# A nanobody against a bacterial DNA polymerase beta domain protein

The surface covered by this nanobody ran from a largely hydrophobic helix, across strands bearing acidic side chains, to a further helix and its neighbouring loops. It belonged to the DNA polymerase beta domain region of a bacterial protein. All structures and binding effects described here were computed, and none was measured.

Target sequence: MAERKSTNKLSATKAKQDSLETMLQSLKESLPELQARYGVKSLGIFSSYVHGQQKKGSDLDLLVEFNEQAPVTLVGFVRLERELGKVVGRKVDLVERDTLKPVIGKRILEELIPV

Starting nanobody: QVQLQESGGGLVQAGGSLRLSCAASGNTDSINIMGWYRQAPGKERELVAGISGKFGPDYADSVKGRFTISRDNAKNTVYLQMNSLKPEDTAVYYCAVRVLSYGPTPTSTTYWGQGTQVTVSS

Structure prediction before any mutation:
């Protein structure tokens, strides 16, 4: 709950929730728990939010890599995607690193903002 | 753009079978995940079955052993064989595909079919 008197000049709570910096902080705070539960090795942001090209309501694109031993299933992957959406307050499109084709994978990795 | 066409729904008695199909057309070069979701009235849409190079095939617990997902990569088509149907399987079934676009900025997009009704009578 933002205090109206003390934070009027800085930002509204919704503006902070929508900024890339705010979403990145929320993801960083959640990551240790998600790593433990899902075997997440790394997580990163790519696409429109990295380039400032997001439109109102744009989904957040996230790239995930899992530990080799992680017992990840498609059901688990979809659950993780939903949980990440709750963390950042908007729909997340989760992409798994091992499914990337070489050319697009290189482009994504070059722009990736690590969490 | 990707377009999805589902077919194969209908009315069937409990214990019966149906086979759903979903053909993807358009810019399908980077389809990453294909799957089936369902939504009963008043309930959230839930994953039923899916297939990808990393995770497939996989099933919700409620349908394991009764449903089988398969994919024809040459036709970009996914099938859901539904056996031993129960009234609890009554729902609108949606095909979904996840595509990674190669445009000016790489993006991930989920496309949904129109849905096909499956009704299982007791």

Residues are numbered sequentially along each chain, without an antibody numbering scheme. In the starting model, the binder's CDR2 and framework covered target V72 to V78, while CDR3 reached from target E81 across V95 to I104 and I108. Mutations always refer to the binder.

1. Y102Q and T105G, both in CDR3, left predicted affinity about the same. Y102 had rested on target I104, whereas the glutamine hydrogen-bonded to the backbone of target T99 and K101. Glycine gave up the threonine's contacts with target S47 and Q53, so the two changes may have offset each other.

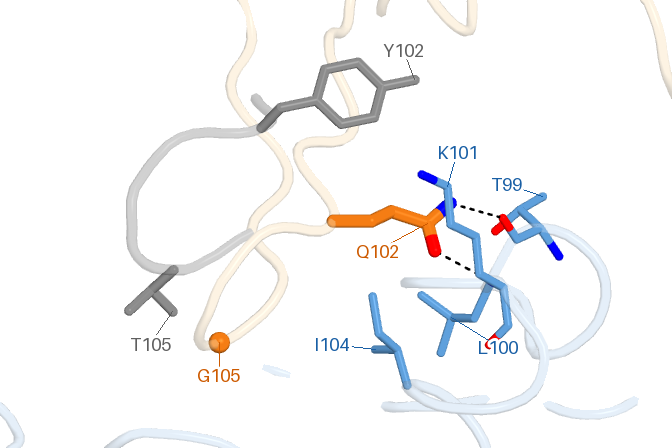
Y102Q and T105G near target T99, L100, K101 and I104, with old side chains gray, new ones orange and target residues blue. In every panel, a dashed line is a polar contact in that particular model; the text counts only contacts that most of the models share.

2. With L100I, Y102W and P106Q in CDR3, predicted affinity fell. The isoleucine kept target V95 but lost I104 and I108, and the glutamine lost the proline's contact with I104. Although tryptophan lay against target K101 and I104, thinner coverage of the two target isoleucines may explain the loss.

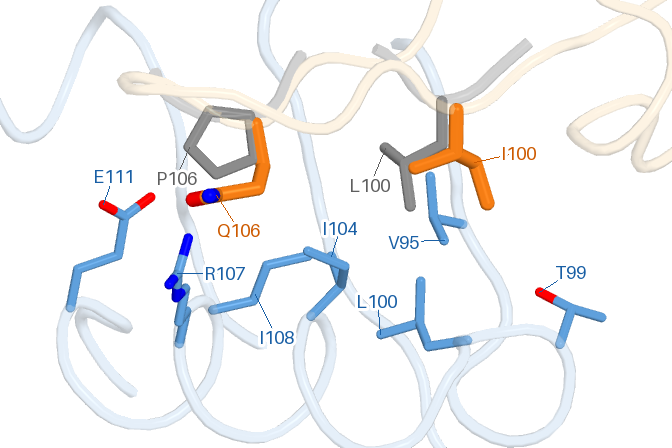
P106Q and L100I near target V95, I104 and I108.

3. Y102Q paired with S108V was predicted to bind better, and became the best design so far. The glutamine again bonded to the backbone of target T99 and K101. Further along CDR3, valine traded the serine's backbone hydrogen bond to target D61 for packing against D93, and binder P106 picked up target F46 and L100. The contrast with variant 1 suggested that either the valine or keeping binder T105 mattered.

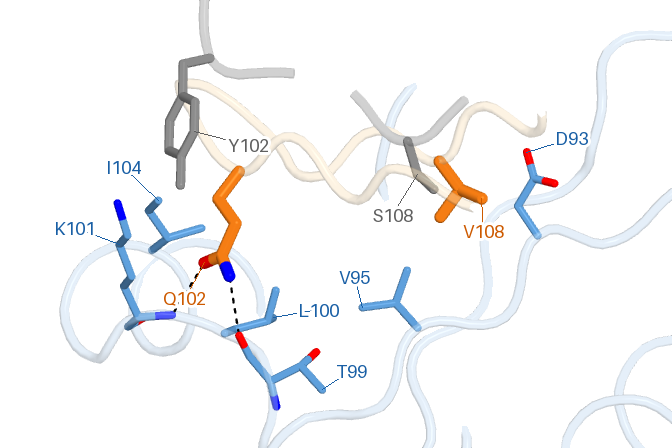
Y102Q and S108V near target D93, T99, L100 and K101.

4. D58L in CDR2 and G103E in CDR3 brought a large predicted loss. The aspartate had hydrogen-bonded to target T73 and the backbone of L74 and V75, a carboxylate well suited to the exposed amides at the start of a helix. Leucine preserved only the packing, while the new glutamate merely grazed target R107. The binder shifted, and its framework L47 left target V75 and V78.

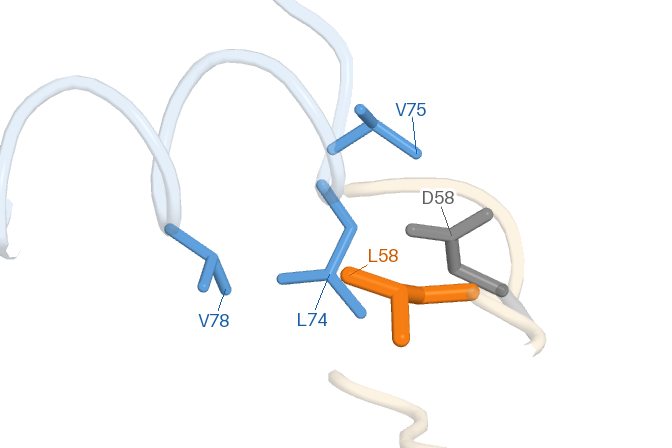
D58L near target L74, V75 and V78.

5. F55V and D58E, both in CDR2, made the modelled interaction much weaker. F55 had nestled among target V72, T73, L74 and F77, and valine may have been too small to replace it. The variant could not be placed reliably on the target, however, so its contacts were unknown.

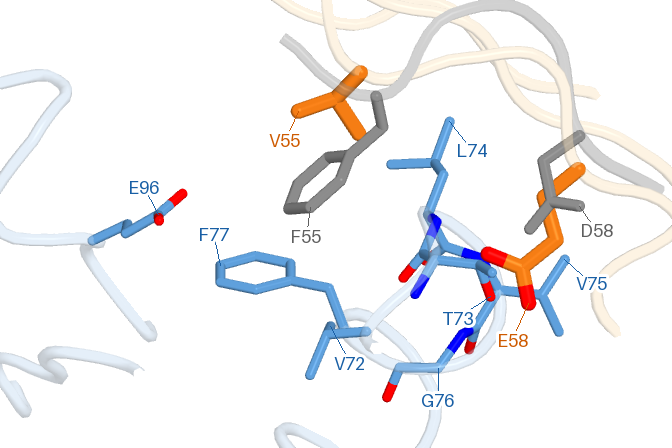
F55V and D58E laid onto the earlier design's pose, near target V72, T73, L74, V75 and F77.

6. After D58H, R98S and T105Y, predicted affinity was far lower. Histidine lost the aspartate's hydrogen bonds, and in CDR3 serine lost the arginine's salt bridge to target E81 and its bond to the L94 backbone. The tyrosine found target S47, S48, H51 and Q53 in a shifted pose, apparently too little to offset the missing polar anchors.

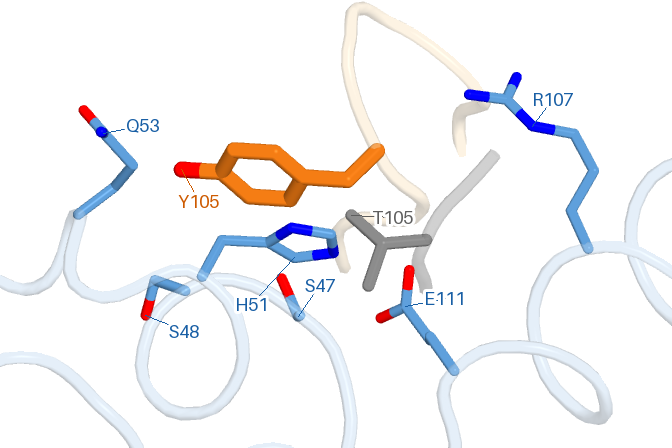
T105Y near target S47, S48, H51 and Q53.

7. K54E in CDR2 and P106F in CDR3 produced no clear predicted change. Reversing the charge removed salt bridges to target E96 and D98. Phenylalanine kept the proline's hydrophobic partners and added target V95, which binder L100 lost. Either the extra packing compensated, or those salt bridges contributed little.

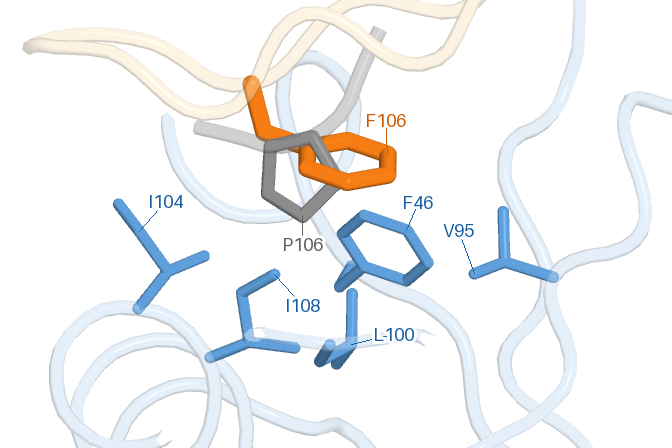
P106F among target F46, V95, L100, I104 and I108.

8. V99T and T110Y in CDR3 raised predicted affinity, and both were carried forward. Neither original residue had made a lasting contact with the target, and the new threonine made none either. The longer tyrosine reached target E81 with a hydrogen bond, making it the likelier contributor, though it was not tested alone.

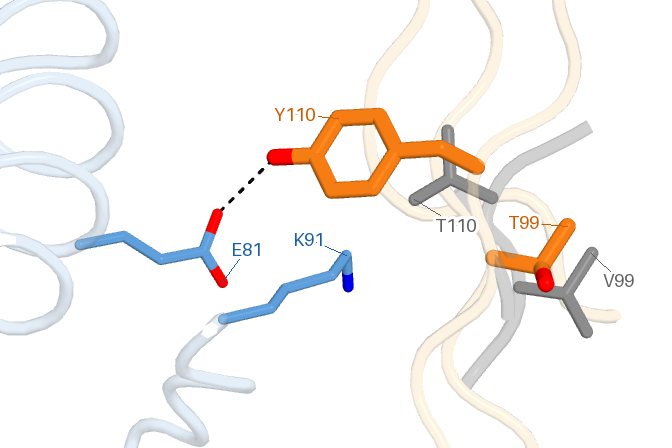
T110Y and V99T, shown with target E81 and K91.

9. K54R, F55Y and P57I in CDR2 gave a predicted gain and formed the new best design so far. The lysine had been paired with target E96, while arginine bridged both E96 and D98 and lay against target T99. Tyrosine set its ring against target V72, T73, L74 and F77 and added a hydrogen bond to E96, suiting a spot where hydrophobic and acidic surfaces met. Position 57 stayed out of steady contact.

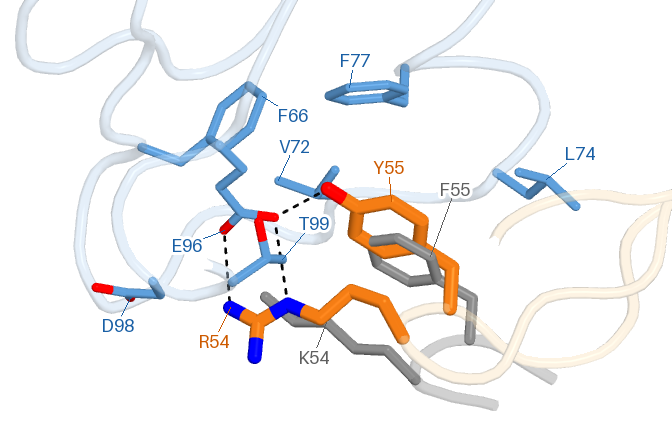
F55Y and K54R near target V72, L74, F77, E96 and D98.

10. Predicted affinity dropped sharply with I51R, G56N and Q102L. Leucine at 102 still touched target I104 but could not make the glutamine's bonds to the target backbone. The two CDR2 positions only brushed target L74 before and after, so the contacts did not reveal their share of the loss.

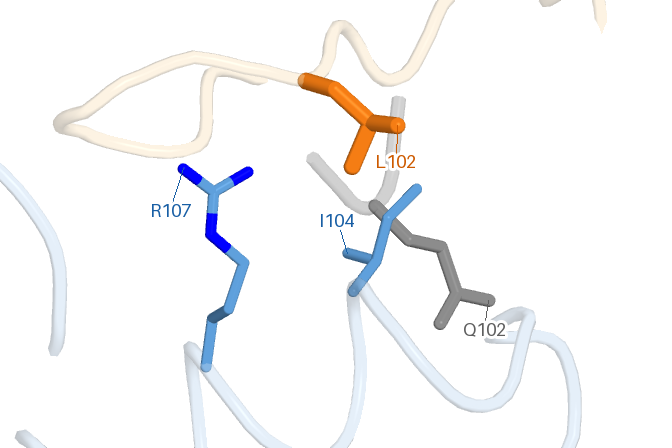
Q102L near target I104 and R107.

11. Y59M in CDR2 and P104Q in CDR3 were predicted to make little difference. Methionine, like the tyrosine, only skimmed target V75. Position 104 kept its hydrogen bond to target R107, made through the binder's backbone and so available to other residue types.

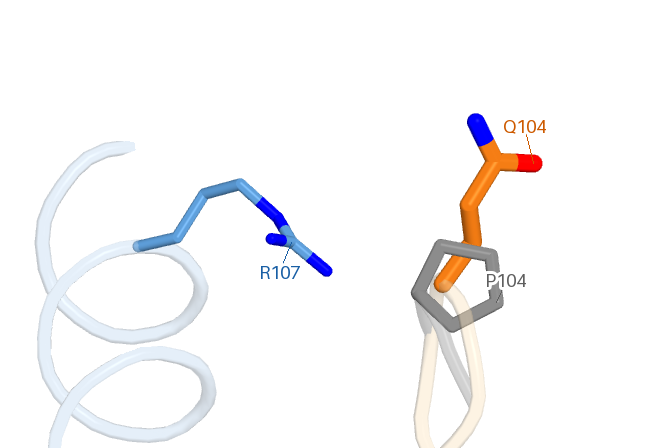
P104Q beside target R107.

12. The variant carrying S52L, Y55L and T105N was predicted to bind far worse. Position 52 still touched target L74, and position 105 remained peripheral. Leucine at 55 kept none of the tyrosine's steady contacts, and neighbouring binder R54 lost both salt bridges. The ring may have helped hold this part of CDR2 in place.

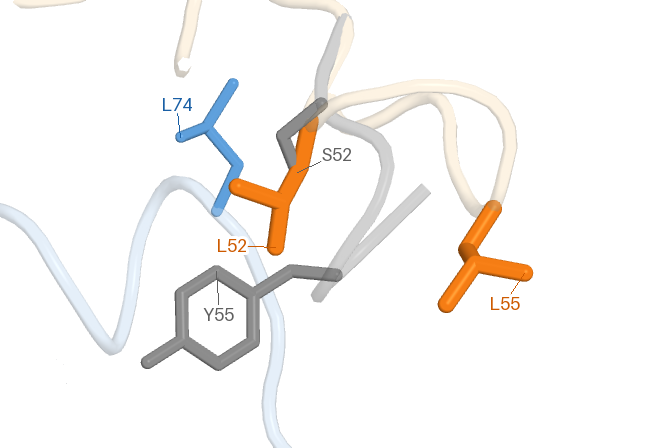
Y55L and S52L near target L74.

13. Y55N and L100S also led to a large predicted loss. Asparagine lost the tyrosine's packing and its bond to target E96, while serine scarcely reached target V95, on which the leucine had rested. Small polar groups probably covered these hydrophobic spots poorly. The binder shifted and shed framework contacts with target V75, V78 and K86.

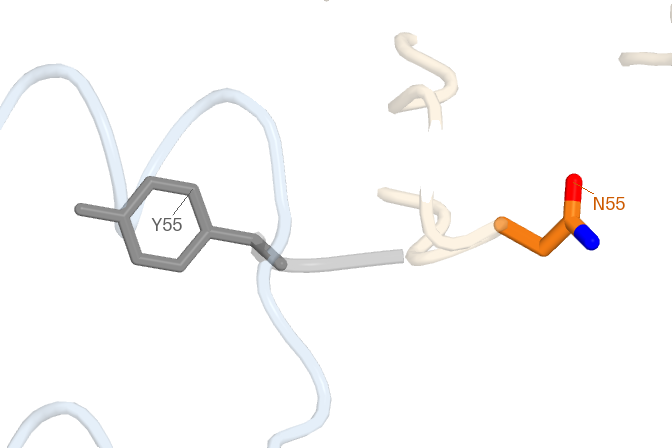
Y55N, with no target residue close enough to be drawn.

14. With G50Y in CDR2 and P104H in CDR3, the modelled interaction got much weaker. Histidine kept the backbone bond to target R107. Where glycine had left space, tyrosine pressed on target L74 and V78, and binder Y37 and L47 both lost V78. The binder's E44 salt bridge to target K86 also disappeared, suggesting that the ring crowded the framework away.

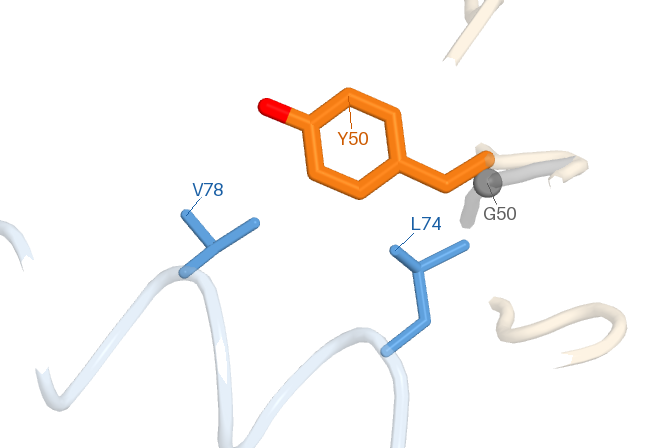
G50Y against target L74 and V78.

15. R54Y and D58E lowered predicted affinity. Tyrosine replaced the salt bridges to target E96 and D98 with packing and a hydrogen bond to E96. Glutamate retained the aspartate's hydrogen bonds, so any cost of its extra length was not evident from the contacts.

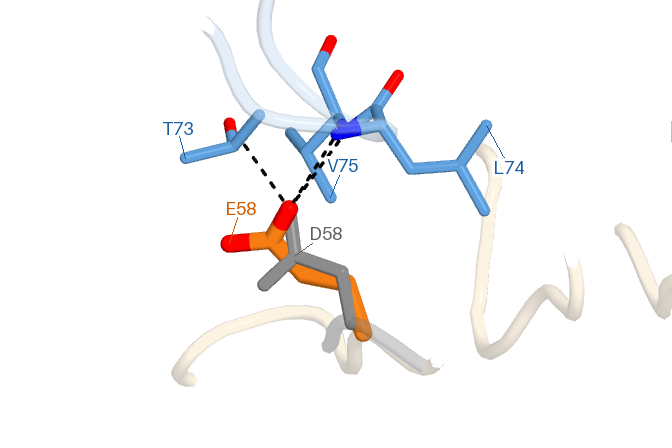
D58E near target T73, L74 and V75.

16. R54F and P104V left the modelled interaction essentially unchanged. Phenylalanine lay against target E96, D98 and T99 without salt bridges, and valine lost the backbone bond to target R107. Positive charge at 54 thus appeared dispensable, hinting that D58E had been the costly mutation in variant 15.

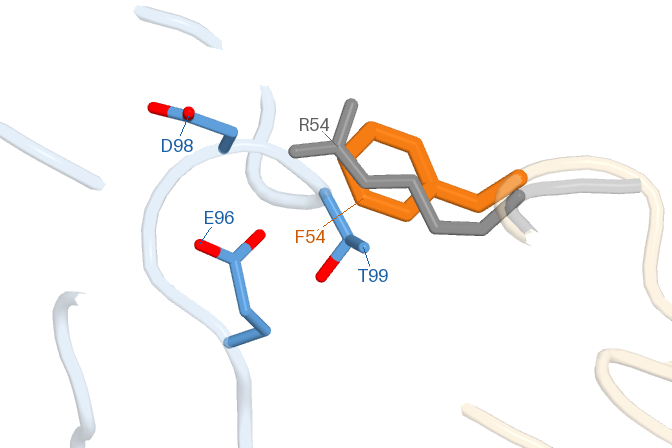
R54F near target E96, D98 and T99.

The best design overall was variant 9, predicted to bind far better than the start. It carried K54R, F55Y, P57I, V99T, Y102Q, S108V and T110Y.

Final nanobody: QVQLQESGGGLVQAGGSLRLSCAASGNTDSINIMGWYRQAPGKERELVAGISGRYGIDYADSVKGRFTISRDNAKNTVYLQMNSLKPEDTAVYYCAVRTLSQGPTPTVTYYWGQGTQVTVSS

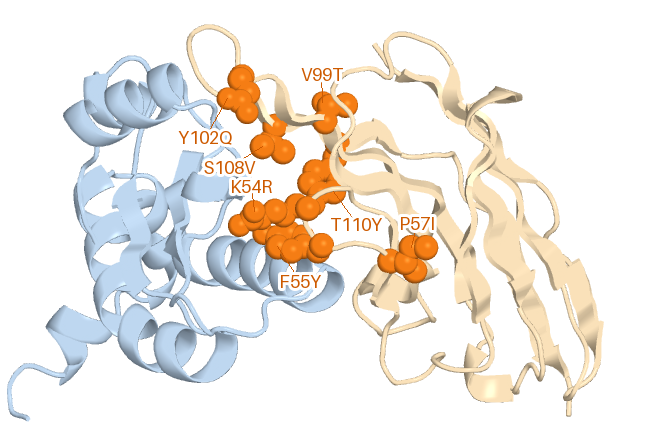
The final complex, with the target pale blue, the binder pale orange and side chains that differ from the start as orange spheres.

Because mutations came in groups, the preference at any one position remains an inference. In CDR2, the predictions favored an aromatic ring at 55 against target V72, L74 and F77, with tyrosine also reaching E96, and aspartate at 58 bonded to the start of the target's L74 helix. Glycine at 50 left room for the framework to cover target V75 and V78.

In CDR3, they favored arginine at 98 and tyrosine at 110 facing target E81, leucine at 100 on target V95, and glutamine at 102 against the backbone of target T99 and K101. They also favored a hydrophobic residue at 106 over target I104 and I108, and valine at 108 beside target D93. Binder positions 54, 59 and 104 appeared more tolerant. The changes to avoid, by these predictions, were bulk at 50, losing the ring at 55, replacing the aspartate at 58, and stripping the side chains at 98, 100 or 102 of their contacts.